The target is an HTH merR-type domain-containing protein: MSEQLPQLMDPDAAVFTISVAATLAEMHPQTLRTYDRQGLVVPRRTKGGGRRYSPRDVQRLRLVQHLSQNEGINLVGIRRILALQNELDAAQRRLEQLAGIVTRMSEEQEARRVFLAGPDGEVGYSRHRRMPRPRAIEM

The starting nanobody, numbered sequentially along its chain, was: QVQLVESGGGLVQAGDSLRLSCAASGRTDGIVAMGWFRQAPGKERERVASILLTSGETDYADSVKGRFTISRDNAKRTLYLQMNTLKPEDTAVYYCAAINKELLIYWGQGTQVTVSS

Co-folded model of the target and the binder:
């Protein structure tokens, strides 16, 4: 009998109804609606207007619950924390993009240096690229 | 671990019905929701129907509403998909899926459904 291995879902796949997401986050569905209305955790919508939550959305809901219940942070504070996390994630993406640009520029200067040094104008230099760094899933 | 085994697929003509079964075994106590997905050749896997195990609430893709019915036999730990008024565009491999509270998803091996015109 073959064993089935669990898989991580695409963290941005918006497959959960509000009832499933609420159960996964251990919240009432109305709390999820309130957070959507306030822009705190905003799910995607179907053509018919139904809310669909992703695994990442569920993780955000759990973070809100933790900040509220375990750390006693009010809604204004929670909103600011989530906004700062979004800004940090955006800054990290920009840093990764810039690092890639710097790497390409260094590889191009190395290639130009070899080309200029070559007596016959040979072009056959392979480039080295850094692998993209995986991002941590936001809590 | 959780094991999911599908059965009931086959070759049918347009307009026919089929009933798929998914037997769940192993450590099922953490499963929150189950569902059926399908994948046609060259397409991404898509959700067909789902059921929340705590309430019995169901949800369907628009393409199958009114034709397909998801249900569960809790005593047998079996998930069903009744597929009525089958169309050629329903041709796909159908997968049973279960998700736990840790956001891990378990897949069955799939069962082929082929609907000829």
């Amino acid at each position: 009998m073959s064993e089935q291995l669990p898989q991580l879902m695409d963290p941005d796949a918006a497959v959960f109804t509000i009832s499933v997401a609420a159960t996964l986050a251990e919240m009432h569905p109305q709390t999820l609606r309130t957070y959507d209305r306030q822009g705190l955790v905003v799910p995607r919508r179907t053509k018919g207007g139904g809310r669909r939550y992703s695994p990442r959305d569920v993780q955000r809901l759990r973070l809100v619950q933790h900040l509220s219940q375990n750390e006693g942070i009010n809604l204004v504070g929670i909103r600011r924390i989530l906004a700062l996390q979004n800004e940090l994630d955006a800054a990290q993406r920009r840093l990764e993009q810039l690092a890639g640009i710097v790497t390409r520029m260094s590889e191009e200067q190395e290639a130009r240096r070899v080309f200029l040094a070559g007596p016959d104008g040979e072009v056959g230099y392979s480039r080295h690229r850094r692998m993209p760094r995986p991002r941590a899933i936001e809590m | 671990q959780v094991q999911l085994v599908e059965s009931g697929g086959g070759l049918v003509q347009a307009g026919d019905s089929l009933r798929l079964s998914c037997a769940a075994s192993g450590r099922t106590d953490g499963i929150v929701a189950m569902g059926w997905f399908r994948q046609a050749p060259g397409k991404e896997r898509e959700r067909v129907a789902s059921i929340l195990l705590t309430s019995g609430e169901t949800d369907y893709a628009d393409s199958v509403k009114g034709r397909f019915t998801i249900s569960r036999d809790n005593a047998k730990r079996t998930l069903y998909l009744q597929m009525n008024t089958l169309k050629p565009e329903d041709t796909a491999v159908y997968y049973c899926a279960a998700i736990n509270k840790e956001l891990l998803i378990y897949w069955g091996q799939g069962t082929q459904v082929t609907v000829s015109s």

All structures and binding outcomes described here were computed by a predictive model, and none was measured in an experiment.

The first round made Glu57Pro + Asp59Asn in the nanobody's CDR2. Glu57 had hydrogen-bonded to target Ser19, while Asp59 lay against target Thr17 and formed a salt bridge with Arg52. The variant underperformed in silico, and the starting design remained the parent. No reliable binding pose emerged. Proline cannot make the glutamate's hydrogen bond and asparagine lacks the aspartate's charge, so either change could have been responsible.

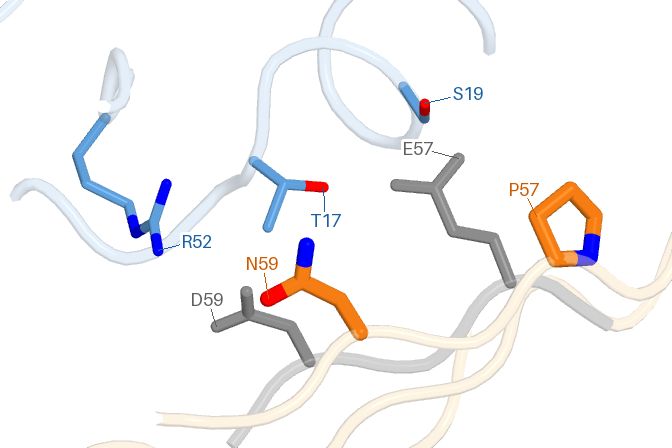
Asp59Asn and Glu57Pro near target Thr17, Ser19 and Arg52, with old side chains in gray, new ones in orange and target residues in blue. Here and below, any dashes link polar atoms that lie close in one sampled model; the text follows the consensus of the predictions, so the two can differ.

Round two paired Asp59Glu + Leu104Trp, lengthening the acid that met target Thr17 and Arg52 and replacing a CDR3 leucine that rested on target Pro6. The pair was predicted to be harmful and was dropped. The model could not place the nanobody with confidence. A longer acid may have misaligned the salt bridge, or the indole may have been too bulky.

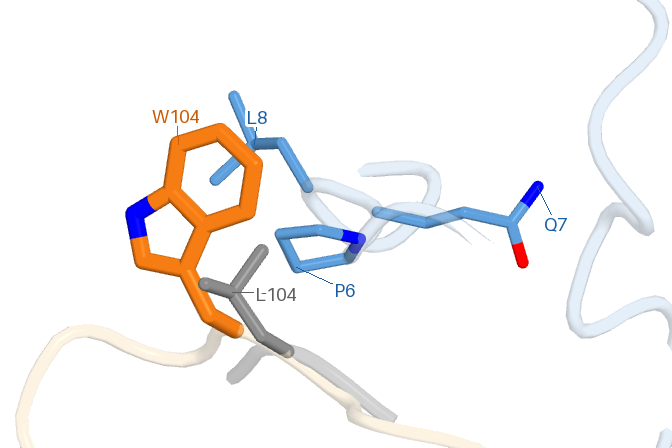
Leu104Trp beside target Pro6, Gln7 and Leu8.

In round three, Lys101Arg + Ile105Val altered CDR3. Lys101 had a backbone hydrogen bond with target Arg62, and Ile105 paired its backbone with that of target Gln7 while touching Met9. The changes were predicted to be harmless but no improvement, so the parent stayed. Those contacts all survived, and Arg101 added a salt bridge to target Glu26 and a hydrogen bond to the backbone of Thr23. Such polar contacts may only have repaid the cost of shedding water.

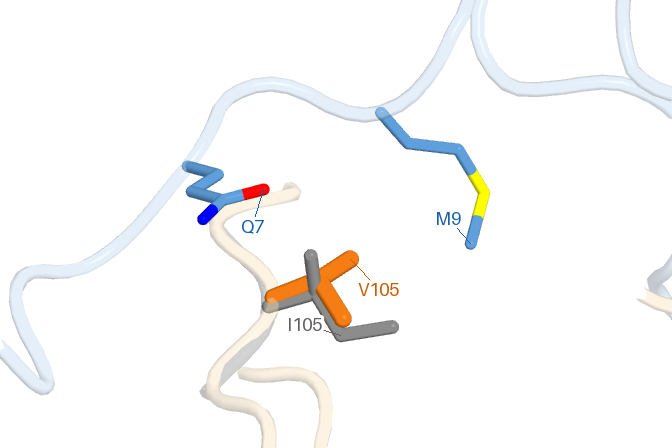
Ile105Val with target Gln7 and Met9.

Round four tried Glu57Arg + Leu103Ala. Glu57 had been bonded to target Ser19, and Leu103 of CDR3 sat in a pocket formed by target Leu24, Pro55, Val58 and Gln59. The predicted loss was large, and neither change was kept. With the pose uncertain, the cause could only be inferred: alanine would leave this mostly nonpolar pocket between helices underfilled, and arginine reversed the charge facing the serine.

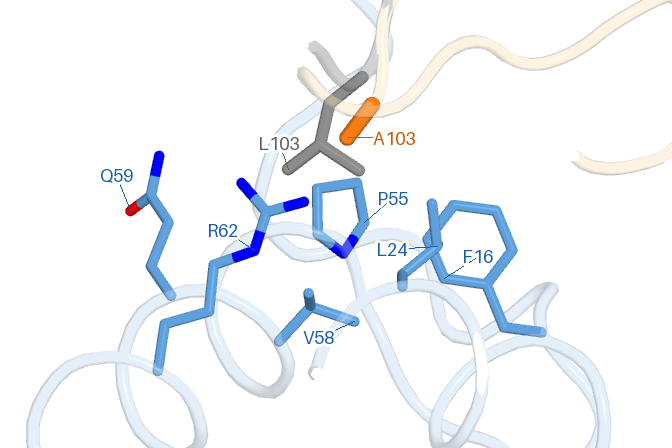
Leu103Ala among target Phe16, Leu24, Pro55, Val58 and Gln59.

Val32Ser + Leu52Tyr + Leu103Ile followed in round five. Val32 of CDR1 had touched target Thr23 and Leu24, Leu52 of CDR2 covered target Ser19, Val20 and Thr23, and Leu103 occupied the pocket. The modelled interaction became much weaker, and the parent was retained. No dependable complex was found. Lost nonpolar surface at 32, crowding at 52 and a branch closer to the backbone at 103 were all plausible causes.

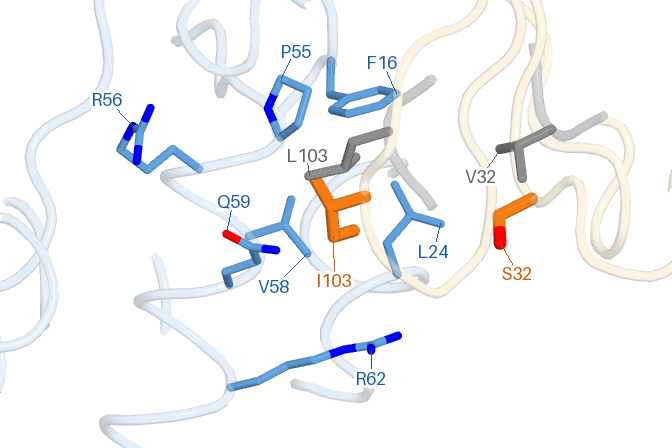
Leu103Ile and Val32Ser with target residues including Leu24, Pro55, Val58 and Gln59.

Round six introduced Lys101Gln + Leu103Phe, replacing the lysine with a backbone bond to target Arg62 and the leucine in the pocket. This design outperformed the parent in silico and took its place. Gln101 kept the backbone bond and added another hydrogen bond to target Arg62. Phe103 touched target Met9, Phe16, Pro55, Val58 and Gln59 and paired its backbone with that of Met9. Elsewhere, nanobody Trp107 gained a hydrogen bond to target Gln7, while Ala33 left target Val20 and Asp59 lost its salt bridge. A fuller pocket and new hydrogen bonds probably outweighed these losses, though the credit could not be divided.

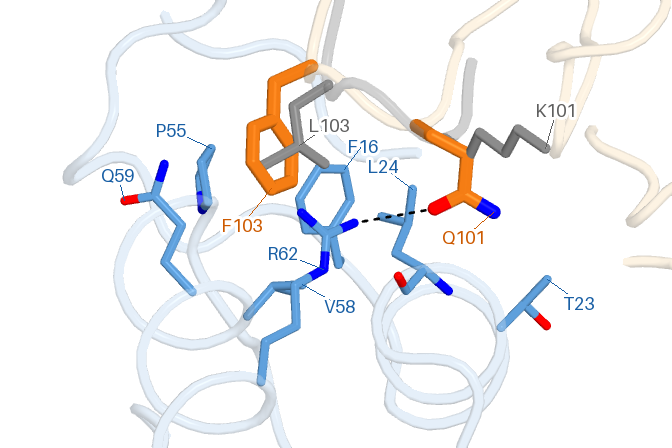
Leu103Phe and Lys101Gln with target Phe16, Pro55, Val58, Gln59 and Arg62.

Round seven combined Leu52Ile + Ile99Val + Ile105Leu. Leu52 had lain on target Ser19, Val20 and Thr23, Ile99 of CDR3 on target Met9 and Phe16, and Ile105 on target Gln7 and Met9. The modelled interaction was essentially unchanged, and the set was not adopted. Ile52 kept the leucine's partners, whereas Val99 and Leu105 now met target Met139 instead, with the backbone bond to Gln7 intact. One set of nonpolar contacts seemed to have been traded for an equivalent one.

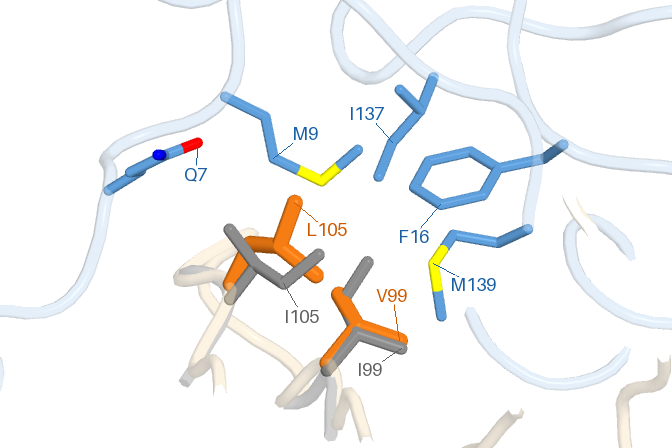
Ile105Leu and Ile99Val near target Gln7, Met9, Phe16 and Met139.

In round eight, Ser55Asn + Ile99Val changed a CDR2 serine with no lasting target contact and the isoleucine against target Met9 and Phe16. The result was a predicted loss, leaving the parent in place. Asn55 found no steady partner, and Val99 held target Met9 but not Phe16, although nanobody Thr54 reached target Thr23. The shorter side chain may have left a gap, but valine had been tolerated in round seven, so its neighbours or the asparagine probably mattered too.

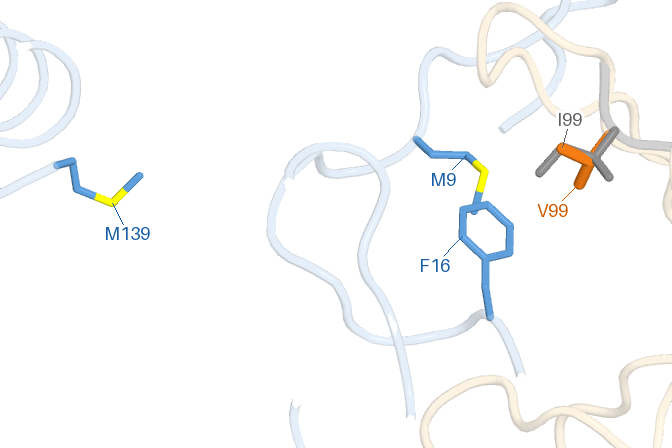
Ile99Val with target Met9, Phe16 and Met139.

Round nine made Leu52Pro + Phe103Gly + Leu104Ile. Leu52 had covered the target helix around Val20, Phe103 filled the pocket, and Leu104 touched target Pro6 and Leu8. The variant underperformed badly in silico and was discarded. Its placement was unresolved. Glycine would empty the pocket and loosen CDR3, and proline could distort CDR2, obscuring any effect of the isoleucine.

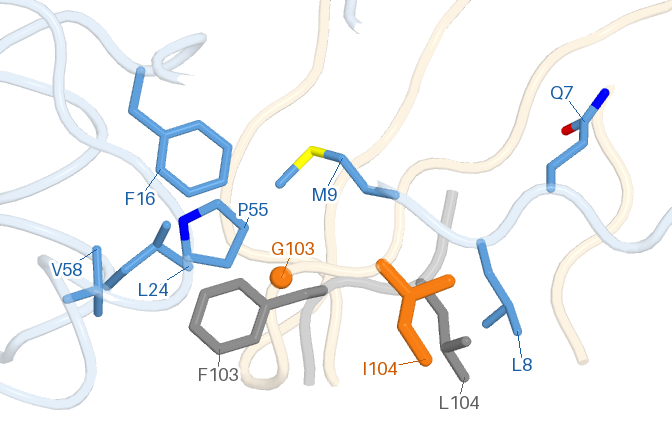
Phe103Gly and Leu104Ile with target Leu8, Met9, Phe16, Pro55 and Val58.

Leu52Phe + Asn100Leu came in round ten. Leu52 had contacted target Ser19, Val20 and Thr23, while Asn100 of CDR3 only grazed target Leu24. The modelled interaction weakened, so the parent stood. Phe52 retained only target Val20, and Leu100 had no stable partner. Nanobody Val32 also lost target Thr23, and Ile99 lost target Phe16. The ring may have been too large to lie along the helix, pushing its neighbours away.

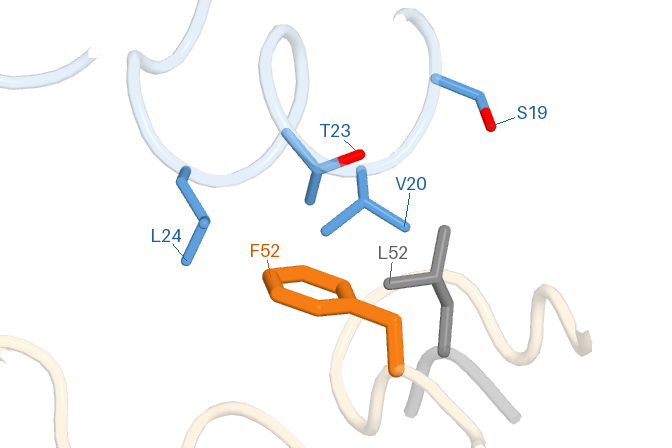
Leu52Phe against target Ser19, Val20, Thr23 and Leu24.

Round eleven tested Ala33Leu + Ile99Val + Ile105Leu. Ala33 of CDR1 had no persistent contact, while Ile99 touched target Met9 and Phe16 and Ile105 touched target Gln7 and Met9. A large predicted gain made this the new parent. Leu33 bridged target Val20 and Met139, Val99 met target Met9 and Met139, and Leu105 lay against target Gln7, keeping its backbone bond. Nanobody Thr54 also reached target Thr23. The same CDR3 changes had been neutral alongside Leu52Ile, which suggested that filling unused space at 33 mattered, perhaps in cooperation with the smaller residue at 99.

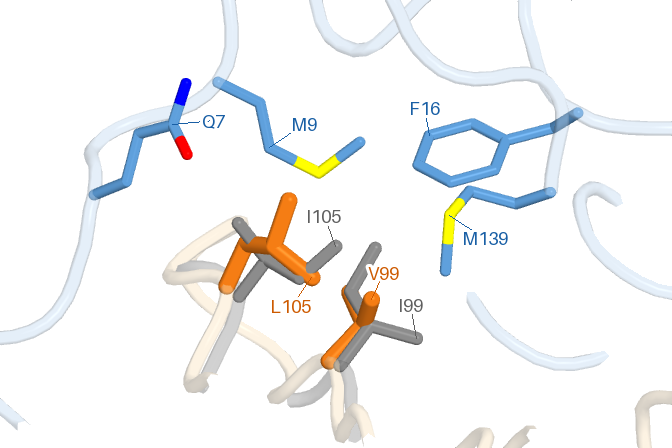
Ile105Leu and Ile99Val beside target Gln7, Met9, Phe16 and Met139.

In round twelve, Leu52Asp + Thr54Asn + Phe103Arg replaced the CDR2 residues resting on the target helix at Thr23, along with the ring in the pocket. The set was predicted to be very harmful and was rejected. The model settled on no clear arrangement. Burying charges against largely nonpolar surfaces is costly, and this was a likely problem at both 52 and 103.

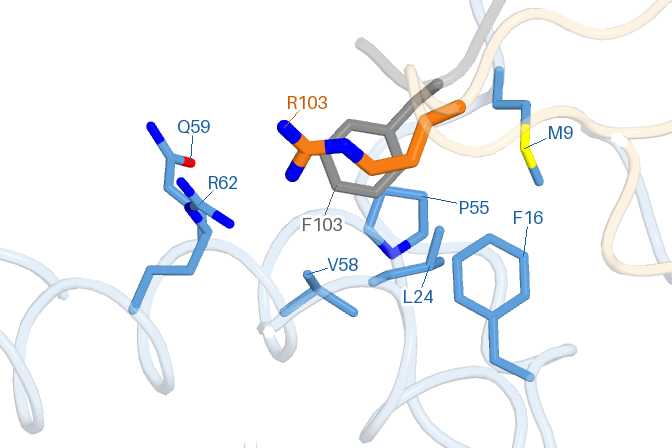
Phe103Arg among target Met9, Phe16, Pro55, Val58 and Arg62.

Round thirteen applied Phe103Leu + Leu105Trp to the pocket residue and the leucine paired with target Gln7. The modelled interaction grew far weaker, and the parent was unchanged. There was no trustworthy pose to inspect. Since leucine at 103 had supported a defined complex in the starting design, the bulky tryptophan may have compounded the loss of the ring by disturbing the backbone pairing.

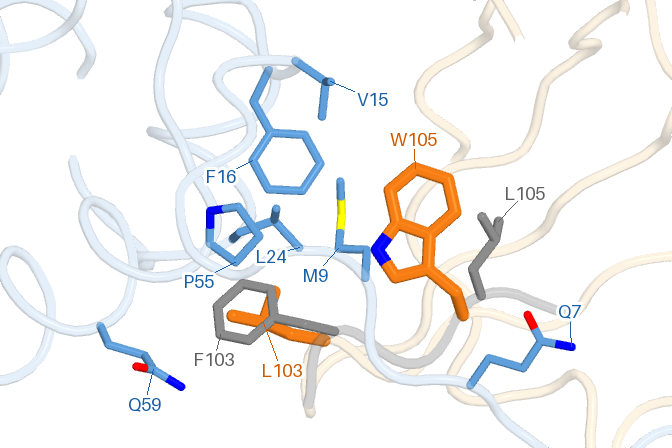
Phe103Leu and Leu105Trp with target Gln7, Met9, Phe16 and Pro55.

Round fourteen brought Thr54Ser + Gln101Lys + Phe103Leu. Thr54 had touched target Thr23, Gln101 had a backbone bond with target Arg62, and Phe103 spanned the pocket. This variant underperformed in silico and was set aside. Ser54 only brushed the target threonine, and Lys101 kept the backbone bond. Leu103 touched target Phe16, Leu24 and Pro55 but not Met9, Val58 or Gln59. Nanobody Leu33 gained target Phe16, while Leu104 lost target Leu8. Poorer pocket filling and the missing backbone bond to target Met9 offered a likely explanation.

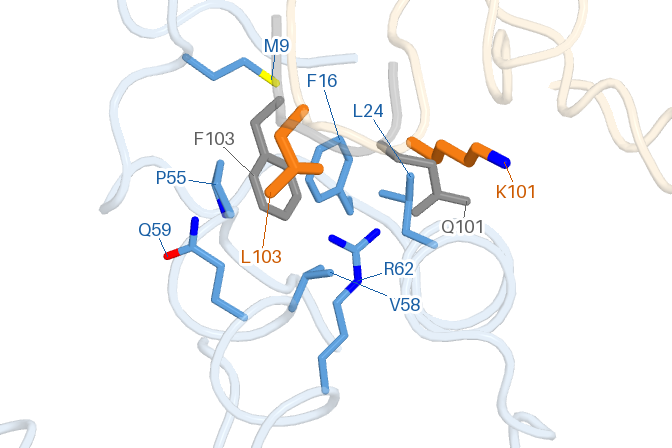
Phe103Leu and Gln101Lys with target Met9, Phe16, Leu24, Pro55 and Arg62.

Leu33Trp + Phe103Thr, in round fifteen, changed the leucine between target Val20 and Met139 together with the pocket ring. The outcome was a large predicted loss, and both were dropped. The nanobody adopted a different pose, with Trp33 on target Val15, Phe16 and Val20, and Thr103 touching target Pro55 and Val58 and hydrogen-bonding to Gln59. More bulk at one site and less at the other probably spoiled the original fit.

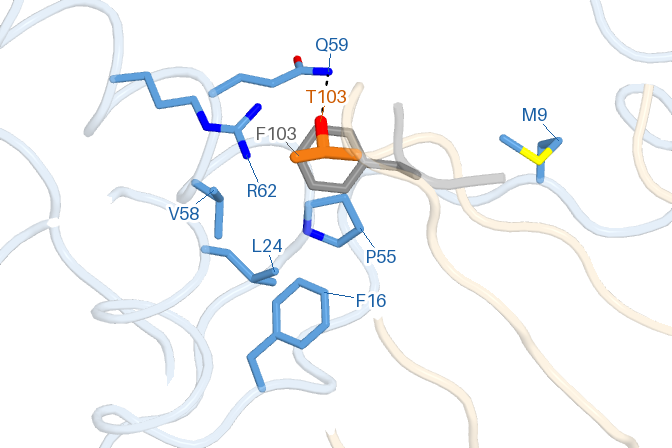
Phe103Thr with target Phe16, Pro55, Val58 and Gln59.

Round sixteen made Leu52Ile + Asn100Thr, where Leu52 had covered target Ser19, Val20 and Thr23 and Asn100 had skimmed target Leu24. The pair was predicted to be helpful and was carried forward. Both new residues kept the same partners. Nanobody Arg45 gained contact with target Ile137 and Val99 with target Phe16, while Thr54 left target Thr23. The local contacts did not explain the gain, although the β-branched side chains may have subtly repositioned the loops.

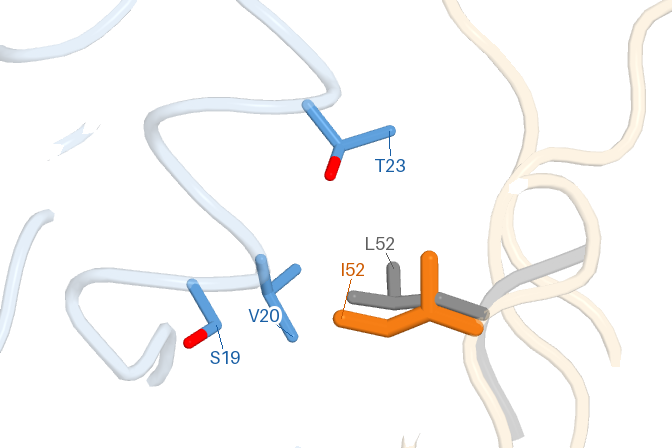
Leu52Ile against target Ser19, Val20 and Thr23.

That design was the best overall. Carrying Ala33Leu + Leu52Ile + Ile99Val + Asn100Thr + Lys101Gln + Leu103Phe + Ile105Leu, it had a confidently modelled interface and far outperformed the start in silico: QVQLVESGGGLVQAGDSLRLSCAASGRTDGIVLMGWFRQAPGKERERVASIILTSGETDYADSVKGRFTISRDNAKRTLYLQMNTLKPEDTAVYYCAAVTQEFLLYWGQGTQVTVSS

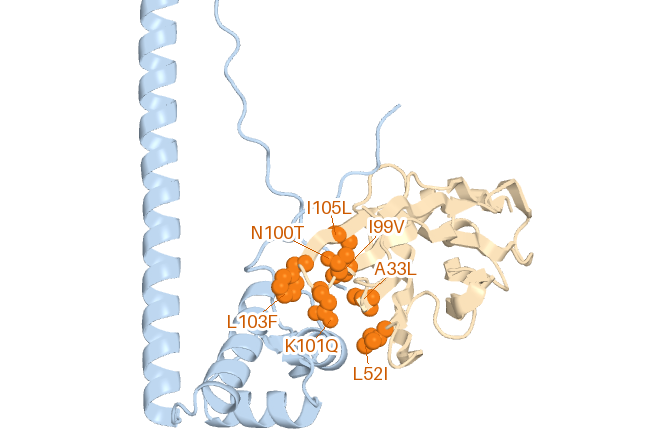
The whole final complex, with the target in pale blue, the nanobody in pale orange and side chains that differ from the start as orange spheres.

Against this target, the predictions favored closely fitted nonpolar side chains supported by backbone hydrogen bonds. In CDR3 they preferred phenylalanine at 103, in the pocket lined by target Met9, Phe16, Pro55, Val58, Gln59 and Arg62. The backbones of nanobody residues 103 and 105 paired with target Met9 and Gln7, Leu104 covered target Pro6 and Leu8, and Gln101 bonded to target Arg62. Medium-sized aliphatic residues at nanobody positions 32, 33 and 52 suited the target helix from Ser19 to Leu24, with Glu57 supplying a hydrogen bond. Nanobody Leu33, Val99 and framework residues together held the target's tail around Ile137 and Met139.

The predictions disfavored designs with small, polar or charged residues at nanobody position 103, aromatics, proline or aspartate at 52, tryptophan at 33, 104 or 105, or replacements for Glu57 and Asp59. Because every change was tested alongside others, these are tendencies rather than isolated effects. Overall, added bulk was favored only where the target appeared to have room for it, and an extra salt bridge did not ensure a predicted gain.